Student: What is the target, and where does the antibody sit on it?

Tutor: It is a Flavobacterium protein with a bacteriophage CI repressor helix-turn-helix domain. The site spans short helices and loops in its N-terminal half.

Student: Here is the target sequence: MNDATSRFLDVYEYLKTKKIVKNSRDFANELNISTSLFTEISKKRTNAGMIPIQNLIKKYKDIDANWLLTGEGSMIKNSSIEININYKELAEARLEIISLKDEKIEWLNKELKKKKGL

And here is the starting antibody Fv: VH: QVQLVQSGAEVKKPGASVKVSCKASGYTSTDDDYHWVRQAPGQGLEWMGETFGGDGETTYNEKFKGKATMTRDTSTSTAYMELSSLRSEDTAVYYCTIRLFRSTGRTYWGQGTLVTVSS VL: DIVMTQTPLSLSVTPGQPASISCRSSQSLSDDPDNILLEWYLQKPGQSPKLLIYKASNRASGVPDRFSGSGSGTGFTLKISRVEAEDVGVYYCFQRNSDPPTFGGGTKLEIK

Structure prediction before any mutation:
């Protein structure tokens, strides 16, 4: 999975955290791509091609296309005040996601240890 | 690898309902996606809908909204499809299929369930 | 809905000879190979369909290398370099690029 696809999925998580989109099907509909295509991208079975990326930028004007494609700059086009607010909200959302992933990793490790102990 | 075993053939009268089960065994995940395909006698394949892994949400082909209800029970690794208000046109073999989470190019199909609707 | 049109509807092939099956979509699926969700299935007599090709050109696990797929946009082809008796059945193309996913009408392959 390339870096642009990673950032594409970060935008999805951001939009979901902000309650702008409800779930993966809603996001796929907003981007005018099939649910299947988004599912393949989100499950890391393929990269986001030009059409998903183009449609994301067309739909969500606040997303910086240079950041999405190159990783340079920030996700959101902003004034200085809005940048500070967005970074705090993004950091809080990312910390929550990391915490949930850590809990899942710990649960999976416990399941593996149970199998080894048998 | 993965096996899908579907419930046995059913003979139903018009107006009845039927619930087809599809049990997955082997190396599977709650994040796997199930979908259903029908094949009327002597006809081609027709996609009916999909139940996504993770959130369990279902997307239906518009043709089958109101006719089919797709569910899954992750604790038993079993997907279900219920067909209501059966008519003779619903006579078909119904297949369940699974797309494995993180498994590119791997799909598995059940053996099919013949549902016959006759008066 | 995207209509997937397969040609021919049937073909009879002498064992050892090549076969080619075409599938055309009513609108473009994608020009990006990573985003072409075009699959080929074989349904042998009395059996469930089996995946042969995914993403237009990738062979599924266990599929012999005599099967190959190609295409992008609206036109797709499945080729069998040398047909064997076990290849008889109905071949279906299937797109997942536009909702709802749709199958082609099928192409019956017989041994002559």
């Amino acid at each position: 999975m390339n870096d642009a696809t990673s950032r594409f999925l970060d935008v999805y998580e951001y939009l979901k955290t902000k309650k702008i989109v409800k779930n993966s099907r809603d996001f796929a509909n907003e981007l005018n791509i099939s649910t299947s295509l988004f599912t393949e991208i989100s499950k890391k079975r393929t990269n986001a091609g030009m059409i998903p990326i183009q449609n994301l930028i067309k739909k969500y004007k606040d997303i910086d296309a240079n950041w999405l494609l190159t990783g340079e700059g920030s996700m959101i086009k902003n004034s200085s005040i809005e940048i500070n607010i967005n970074y705090k909200e993004l950091a809080e959302a990312r910390l929550e996601i990391i915490s949930l992933k850590d809990e899942k990793i710990e649960w999976l490790n416990k399941e593996l240890k149970k199998k080894k102990g048998l | 690898q993965v096996q899908l075993v579907q419930s046995g053939a059913e003979v139903k009268k018009p107006g009845a309902s039927v619930k087809v089960s599809c049990k997955a065994s082997g190396y599977t995940s709650t994040d796997d996606d199930y979908h259903w395909v029908r094949q009327a006698p002597g006809q081609g394949l027709e996609w009916m809908g999909e139940t996504f892994g993770g959130d369990g949400e279902t997307t239906y082909n518009e043709k089958f909204k109101g006719k089919a209800t797709m569910t899954r029970d992750t604790s038993t690794s079993t997907a279900y499809m219920e067909l209501s208000s059966l008519r003779s046109e619903d006579t078909a073999v119904y297949y369940c299929t699974i797309r494995l989470f993180r498994s590119t190019g791997r799909t598995y199909w059940g053996q099919g369930t013949l549902v016959t609707v006759s008066s | 809905d995207i209509v997937m049109t397969q040609t021919p509807l049937s073909l009879s092939v002498t064992p050892g000879q090549p076969a080619s099956i075409s599938c055309r979509s009513s609108q473009s699926l994608s020009d990006d190979p990573d985003n072409i969700l075009l699959e080929w299935y074989l349904q042998k007599p009395g059996q469930s369909p089996k995946l042969l090709i995914y993403k237009a050109s990738n062979r599924a696990s266990g599929v012999p290398d005599r099967f190959s797929g190609s295409g992008s946009g609206t036109g797709f082809t499945l080729k069998i370099s040398r047909v064997e008796a076990e290849d008889v059945g109905v071949y279906y193309c299937f797109q997942r690029n536009s909702d709802p996913p749709t199958f082609g009408g099928g192409t019956k392959l017989e041994i002559k």

How should I read the results?

Tutor: Structures and outcomes alike are computed predictions, with no experiment behind them. Residues are numbered sequentially along each chain. Each mutant is compared with the parent, the best design so far.

Student: Would light-chain p.Asp32Val/p.Asn35Met/p.Lys55Glu/p.Arg96Tyr be a predicted gain or loss for binding?

Tutor: A large loss, with no reliable pose. In the parent, Asp32 grazes target Gly49 and Met50, Asn35 hydrogen-bonds to the backbone of target Asn47 and Gly49, Lys55 bonds to target Thr46, and Arg96 forms a salt bridge with target Glu40. Removing this polar chemistry probably hurts, but no single edit can be blamed.

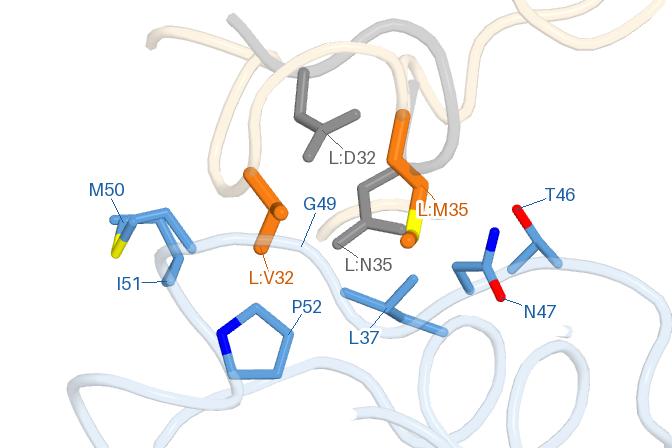
Light-chain p.Asn35Met/p.Asp32Val overlaid on the parent's pose near target Asn47 and Gly49, with old side chains gray, new ones orange and target residues blue. Each close-up shows one of several predicted models, with close polar atoms joined by dashes; the text goes by what most predictions agree on, which may be fewer bonds.

Student: Tell me what heavy-chain p.Arg102Trp does to predicted affinity.

Tutor: It lowers it, and the pose becomes uncertain. Arg102, in CDR-H3, has no steady target contact, so lost contacts don't explain this. A bulky ring may fit the loop poorly.

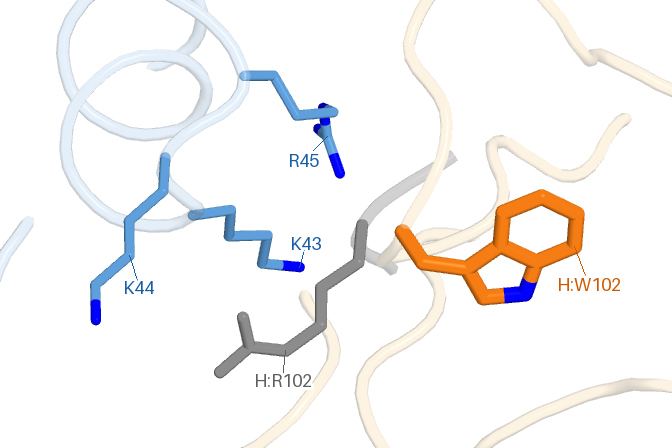
Heavy-chain p.Arg102Trp overlaid on the parent's pose beside target Lys43, Lys44 and Arg45.

Student: Evaluate heavy-chain p.Phe52Tyr: is the predicted binder better, worse or equivalent?

Tutor: Better, so it becomes the parent. Phe52, in CDR-H2, rests on target Thr35, while tyrosine also reaches target Thr39. Its hydroxyl-tipped ring plausibly suits these small, partly polar neighbours.

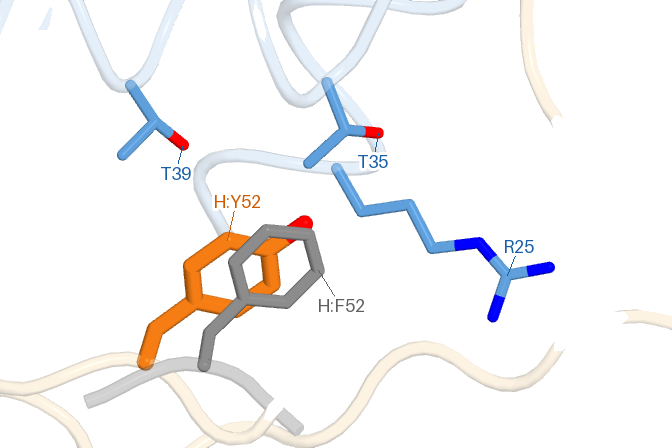
Heavy-chain p.Phe52Tyr with target Arg25, Thr35 and Thr39.

Student: In the model, does heavy-chain p.Leu100Ile tighten or loosen the complex?

Tutor: It loosens it. Both residues make a backbone hydrogen bond to target Arg45. Elsewhere, heavy-chain Tyr52 trades packing on target Thr35 for a hydrogen bond, and heavy-chain Glu57 loses target Asn23. Branching nearer the backbone may shift CDR-H3 and its neighbours.

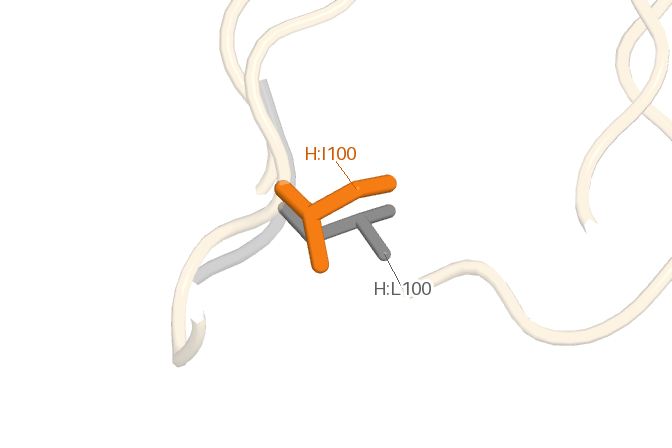
Heavy-chain p.Leu100Ile, with no target residue near enough to draw.

Student: Is heavy-chain p.Tyr52Ile/p.Glu57Gly/p.Phe101Tyr/p.Arg102Gly predicted to disrupt association?

Tutor: No, it promotes association, and all four edits enter the parent. Ile52 keeps target Thr39 but leaves Thr35, and Gly57 gives up target Asn23. Tyr101 loses a backbone bond to target Arg45 but extends its packing from target Lys43 to Lys44. Gly102 gains a backbone-to-backbone hydrogen bond with target Lys43. A flexible, uncharged residue may let the loop approach this basic patch, though the credit belongs to the set.

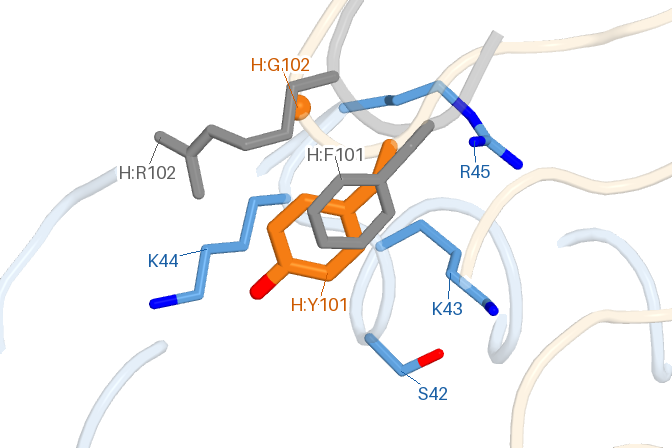
Heavy-chain p.Phe101Tyr/p.Arg102Gly beside target Lys43, Lys44 and Arg45.

Student: Predicted gain, loss or no change from heavy-chain p.Asp31Tyr?

Tutor: A large loss, leaving no dependable pose. Asp31, in CDR-H1, bonds to target Lys43 through the backbone. Tyrosine could in principle do likewise, so the cause may be added bulk or the missing negative charge near that lysine.

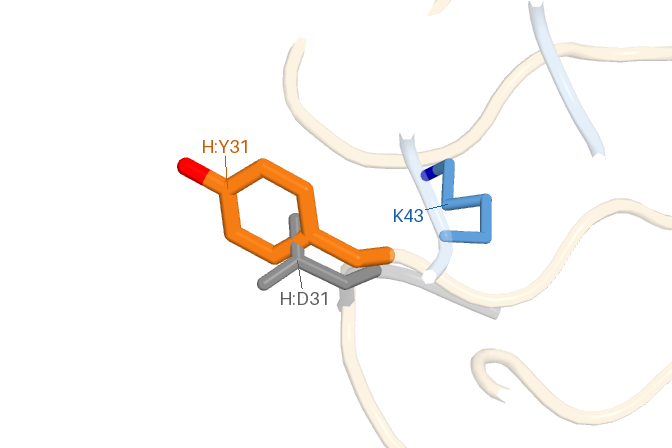
Heavy-chain p.Asp31Tyr overlaid on the parent's pose near target Lys43.

Student: Would heavy-chain p.Asp55Glu/p.Tyr101Asp with light-chain p.Leu37Val/p.Arg96Lys be a gain or a loss in predicted binding?

Tutor: A large loss, and the complex cannot be placed with confidence. In the parent, Asp55 pairs with target Lys16 and Arg96 with target Glu40. Those edits keep charge but alter reach and shape. The others remove the ring lying on target Lys43 and Lys44 and shorten the leucine covering target Ser36, Leu37 and Glu40. Any could contribute.

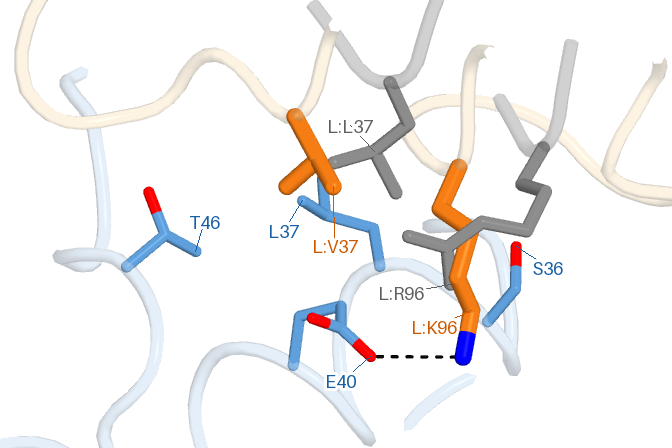
Light-chain p.Arg96Lys/p.Leu37Val near target Ser36, Leu37 and Glu40.

Student: Tell me what light-chain p.Asn35Leu does to modelled affinity.

Tutor: It lowers it sharply. Leucine keeps this CDR-L1 position's packing on target Leu37 and also rests on target Gly49 and Pro52, but the hydrogen bonds to the backbone of target Asn47 and Gly49 disappear. That exposed backbone apparently needs a polar partner more than extra hydrophobic contact.

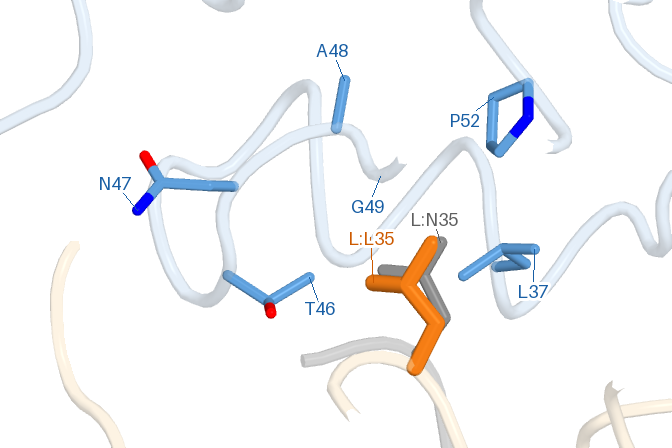
Light-chain p.Asn35Leu among target Leu37, Asn47, Gly49 and Pro52.

Student: Evaluate heavy-chain p.Asp55Ser: better, worse or equivalent as a predicted binder?

Tutor: Far worse. Asp55, in CDR-H2, forms a salt bridge with target Lys16. Short, neutral serine finds no lasting contact, and the pose changes, suggesting that the charge pair helps orient the antibody.

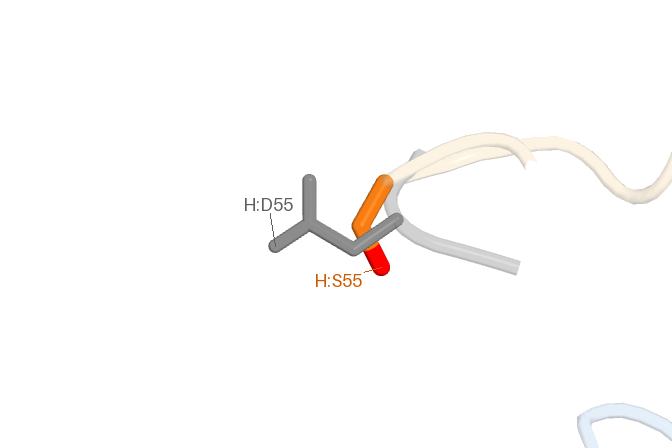
Heavy-chain p.Asp55Ser, with the parent overlaid on the new pose and no target residue close enough to show.

Student: In the model, does heavy-chain p.Ser103Tyr/p.Thr104Leu with light-chain p.Arg96Tyr/p.Ser98Gln tighten or loosen the complex?

Tutor: It loosens it greatly, and no convincing pose emerges. In the parent, Ser103 brushes target Arg45, Thr104 packs against it, and Ser98 skims target Ser34. Larger replacements may crowd these spots, and tyrosine cannot reproduce Arg96's salt bridge to target Glu40. The effects cannot be separated.

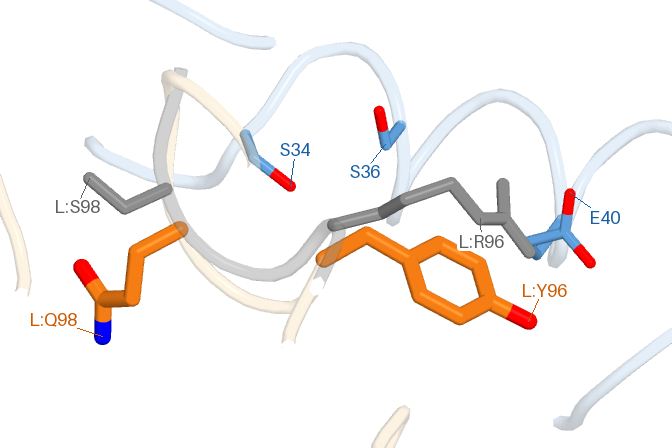
Light-chain p.Arg96Tyr/p.Ser98Gln near target Ser34, Ser36 and Glu40.

Student: Is light-chain p.Asp31Pro predicted to disrupt association?

Tutor: No, it promotes association and is carried forward. Asp31 has no stable target contact, whereas proline packs on target Ile51, and neighbouring light-chain Asp32 settles against target Gly49. The nonpolar ring likely suits isoleucine and may also stiffen CDR-L1.

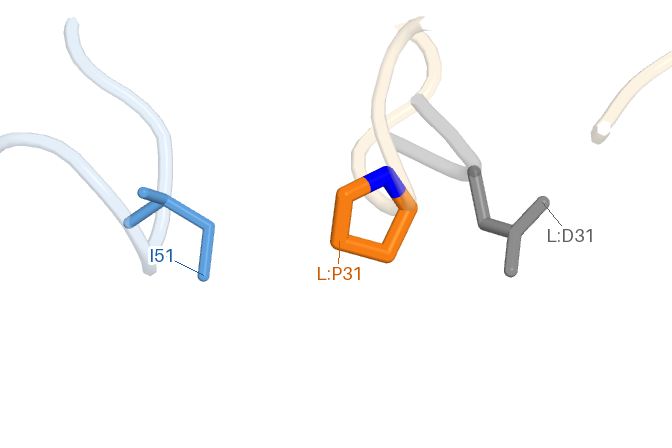
Light-chain p.Asp31Pro beside target Ile51, with the parent overlaid on the new pose.

Student: Predicted gain, loss or no change from heavy-chain p.Thr104Ser with light-chain p.Asn35Tyr/p.Leu38Ile/p.Pro101Lys?

Tutor: A large loss, without a trustworthy pose. In the parent, Thr104 lies against target Arg45, Pro101 just reaches target Ser36, and Leu38 has no steady contact. Losing Asn35's amide, which bonds to the target backbone, is a plausible culprit given the leucine result, but it isn't isolated here.

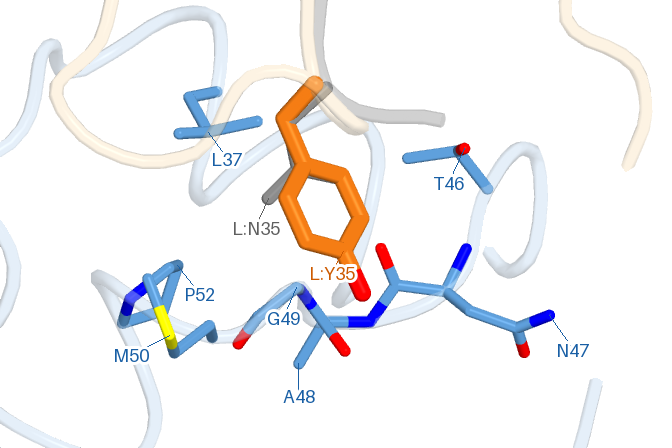
Light-chain p.Asn35Tyr overlaid on the parent's pose near target Leu37, Asn47 and Gly49.

Student: Would light-chain p.Leu37Gln be a predicted gain or loss for binding?

Tutor: A loss. Glutamine retains packing on target Leu37 and Glu40 but loses target Ser36. Elsewhere, heavy-chain Asp55 loses its hydrogen bond to target Tyr12. Leucine's branched, nonpolar end probably fills this helical surface better.

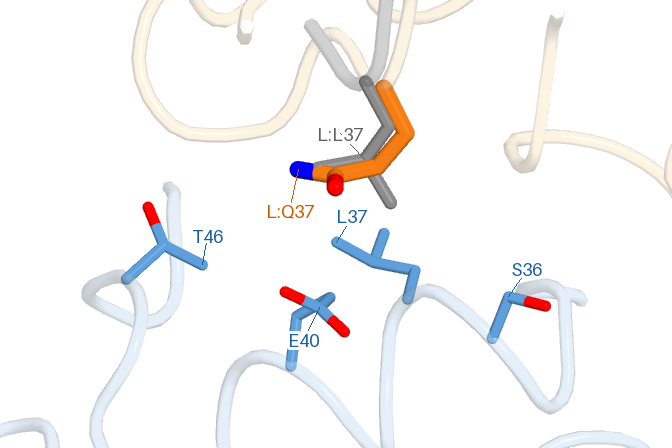
Light-chain p.Leu37Gln facing target Ser36, Leu37 and Glu40.

Student: Tell me what light-chain p.Ser98Thr does to predicted affinity.

Tutor: It leaves it about the same, so the parent stays. Either residue only grazes target Ser34, so this edge of CDR-L3 seems to tolerate an extra methyl. Heavy-chain Thr59 gains packing on target Arg25, without evident benefit.

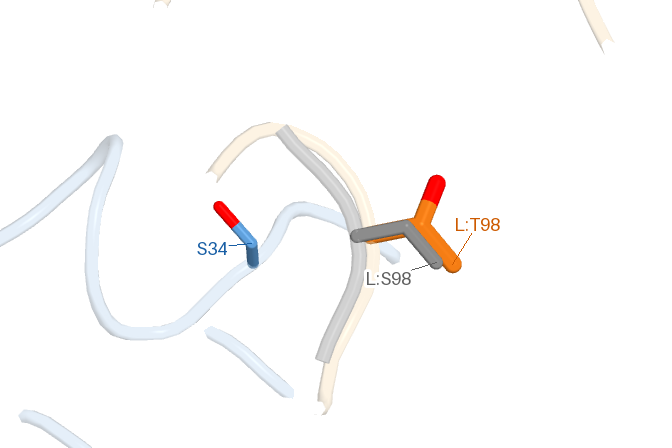
Light-chain p.Ser98Thr beside target Ser34.

Student: Evaluate heavy-chain p.Arg99Gln with light-chain p.Asp34Lys/p.Asn35Thr/p.Arg96His: is the predicted binder better, worse or equivalent?

Tutor: Far worse, with its placement unresolved. In the parent, Arg99 lightly touches target Glu40 and Arg45, and Asp34 makes a backbone bond to target Thr46. Lysine reverses the latter's charge, threonine may not reach Asn35's backbone partners, and mostly neutral histidine is a poor substitute for Arg96 at target Glu40. Their shares of the loss are unknown.

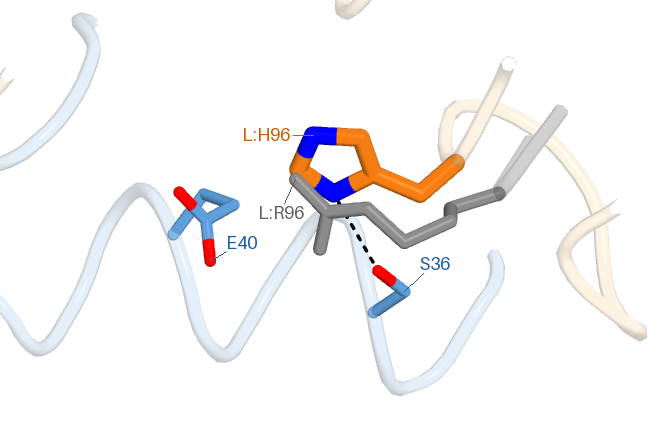
Light-chain p.Arg96His near target Ser36 and Glu40.

Student: Which design is best overall?

Tutor: The one carrying heavy-chain p.Phe52Ile/p.Glu57Gly/p.Phe101Tyr/p.Arg102Gly and light-chain p.Asp31Pro. It is predicted to bind far better than the start, with a confidently modelled interface.

Its sequence is: VH: QVQLVQSGAEVKKPGASVKVSCKASGYTSTDDDYHWVRQAPGQGLEWMGETIGGDGGTTYNEKFKGKATMTRDTSTSTAYMELSSLRSEDTAVYYCTIRLYGSTGRTYWGQGTLVTVSS VL: DIVMTQTPLSLSVTPGQPASISCRSSQSLSPDPDNILLEWYLQKPGQSPKLLIYKASNRASGVPDRFSGSGSGTGFTLKISRVEAEDVGVYYCFQRNSDPPTFGGGTKLEIK

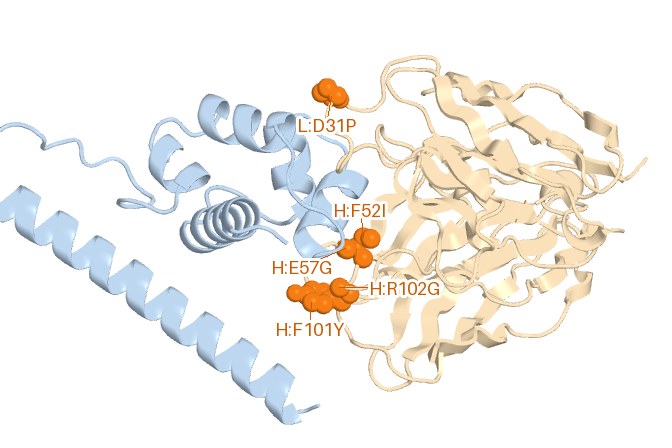
The whole final complex, with the target pale blue, the binder pale orange and side chains that differ from the start as orange spheres.

Student: What does this target want from a binder?

Tutor: The predictions favor acidic residues facing its basic ones: heavy-chain Asp55 at target Lys16, and heavy-chain Asp31 and Asp33 around target Lys43 and Arg45. They favor light-chain Asn35's amide against the target backbone at Asn47 and Gly49, and nonpolar packing from light-chain Leu37 on the target helix and light-chain Pro31 on target Ile51.

Heavy-chain Tyr101 and Gly102 along target Lys43 and Lys44, with heavy-chain Ile52 on target Thr39, are favored as part of a set. Light-chain Arg96 at target Glu40 also looks worth keeping, although it only ever changes alongside other edits.

The predictions argue against bulky rings at heavy-chain 31 or 102, isoleucine at heavy-chain 100, losing the charge at heavy-chain 55, and trading light-chain Asn35's hydrogen bonds for hydrophobic contact.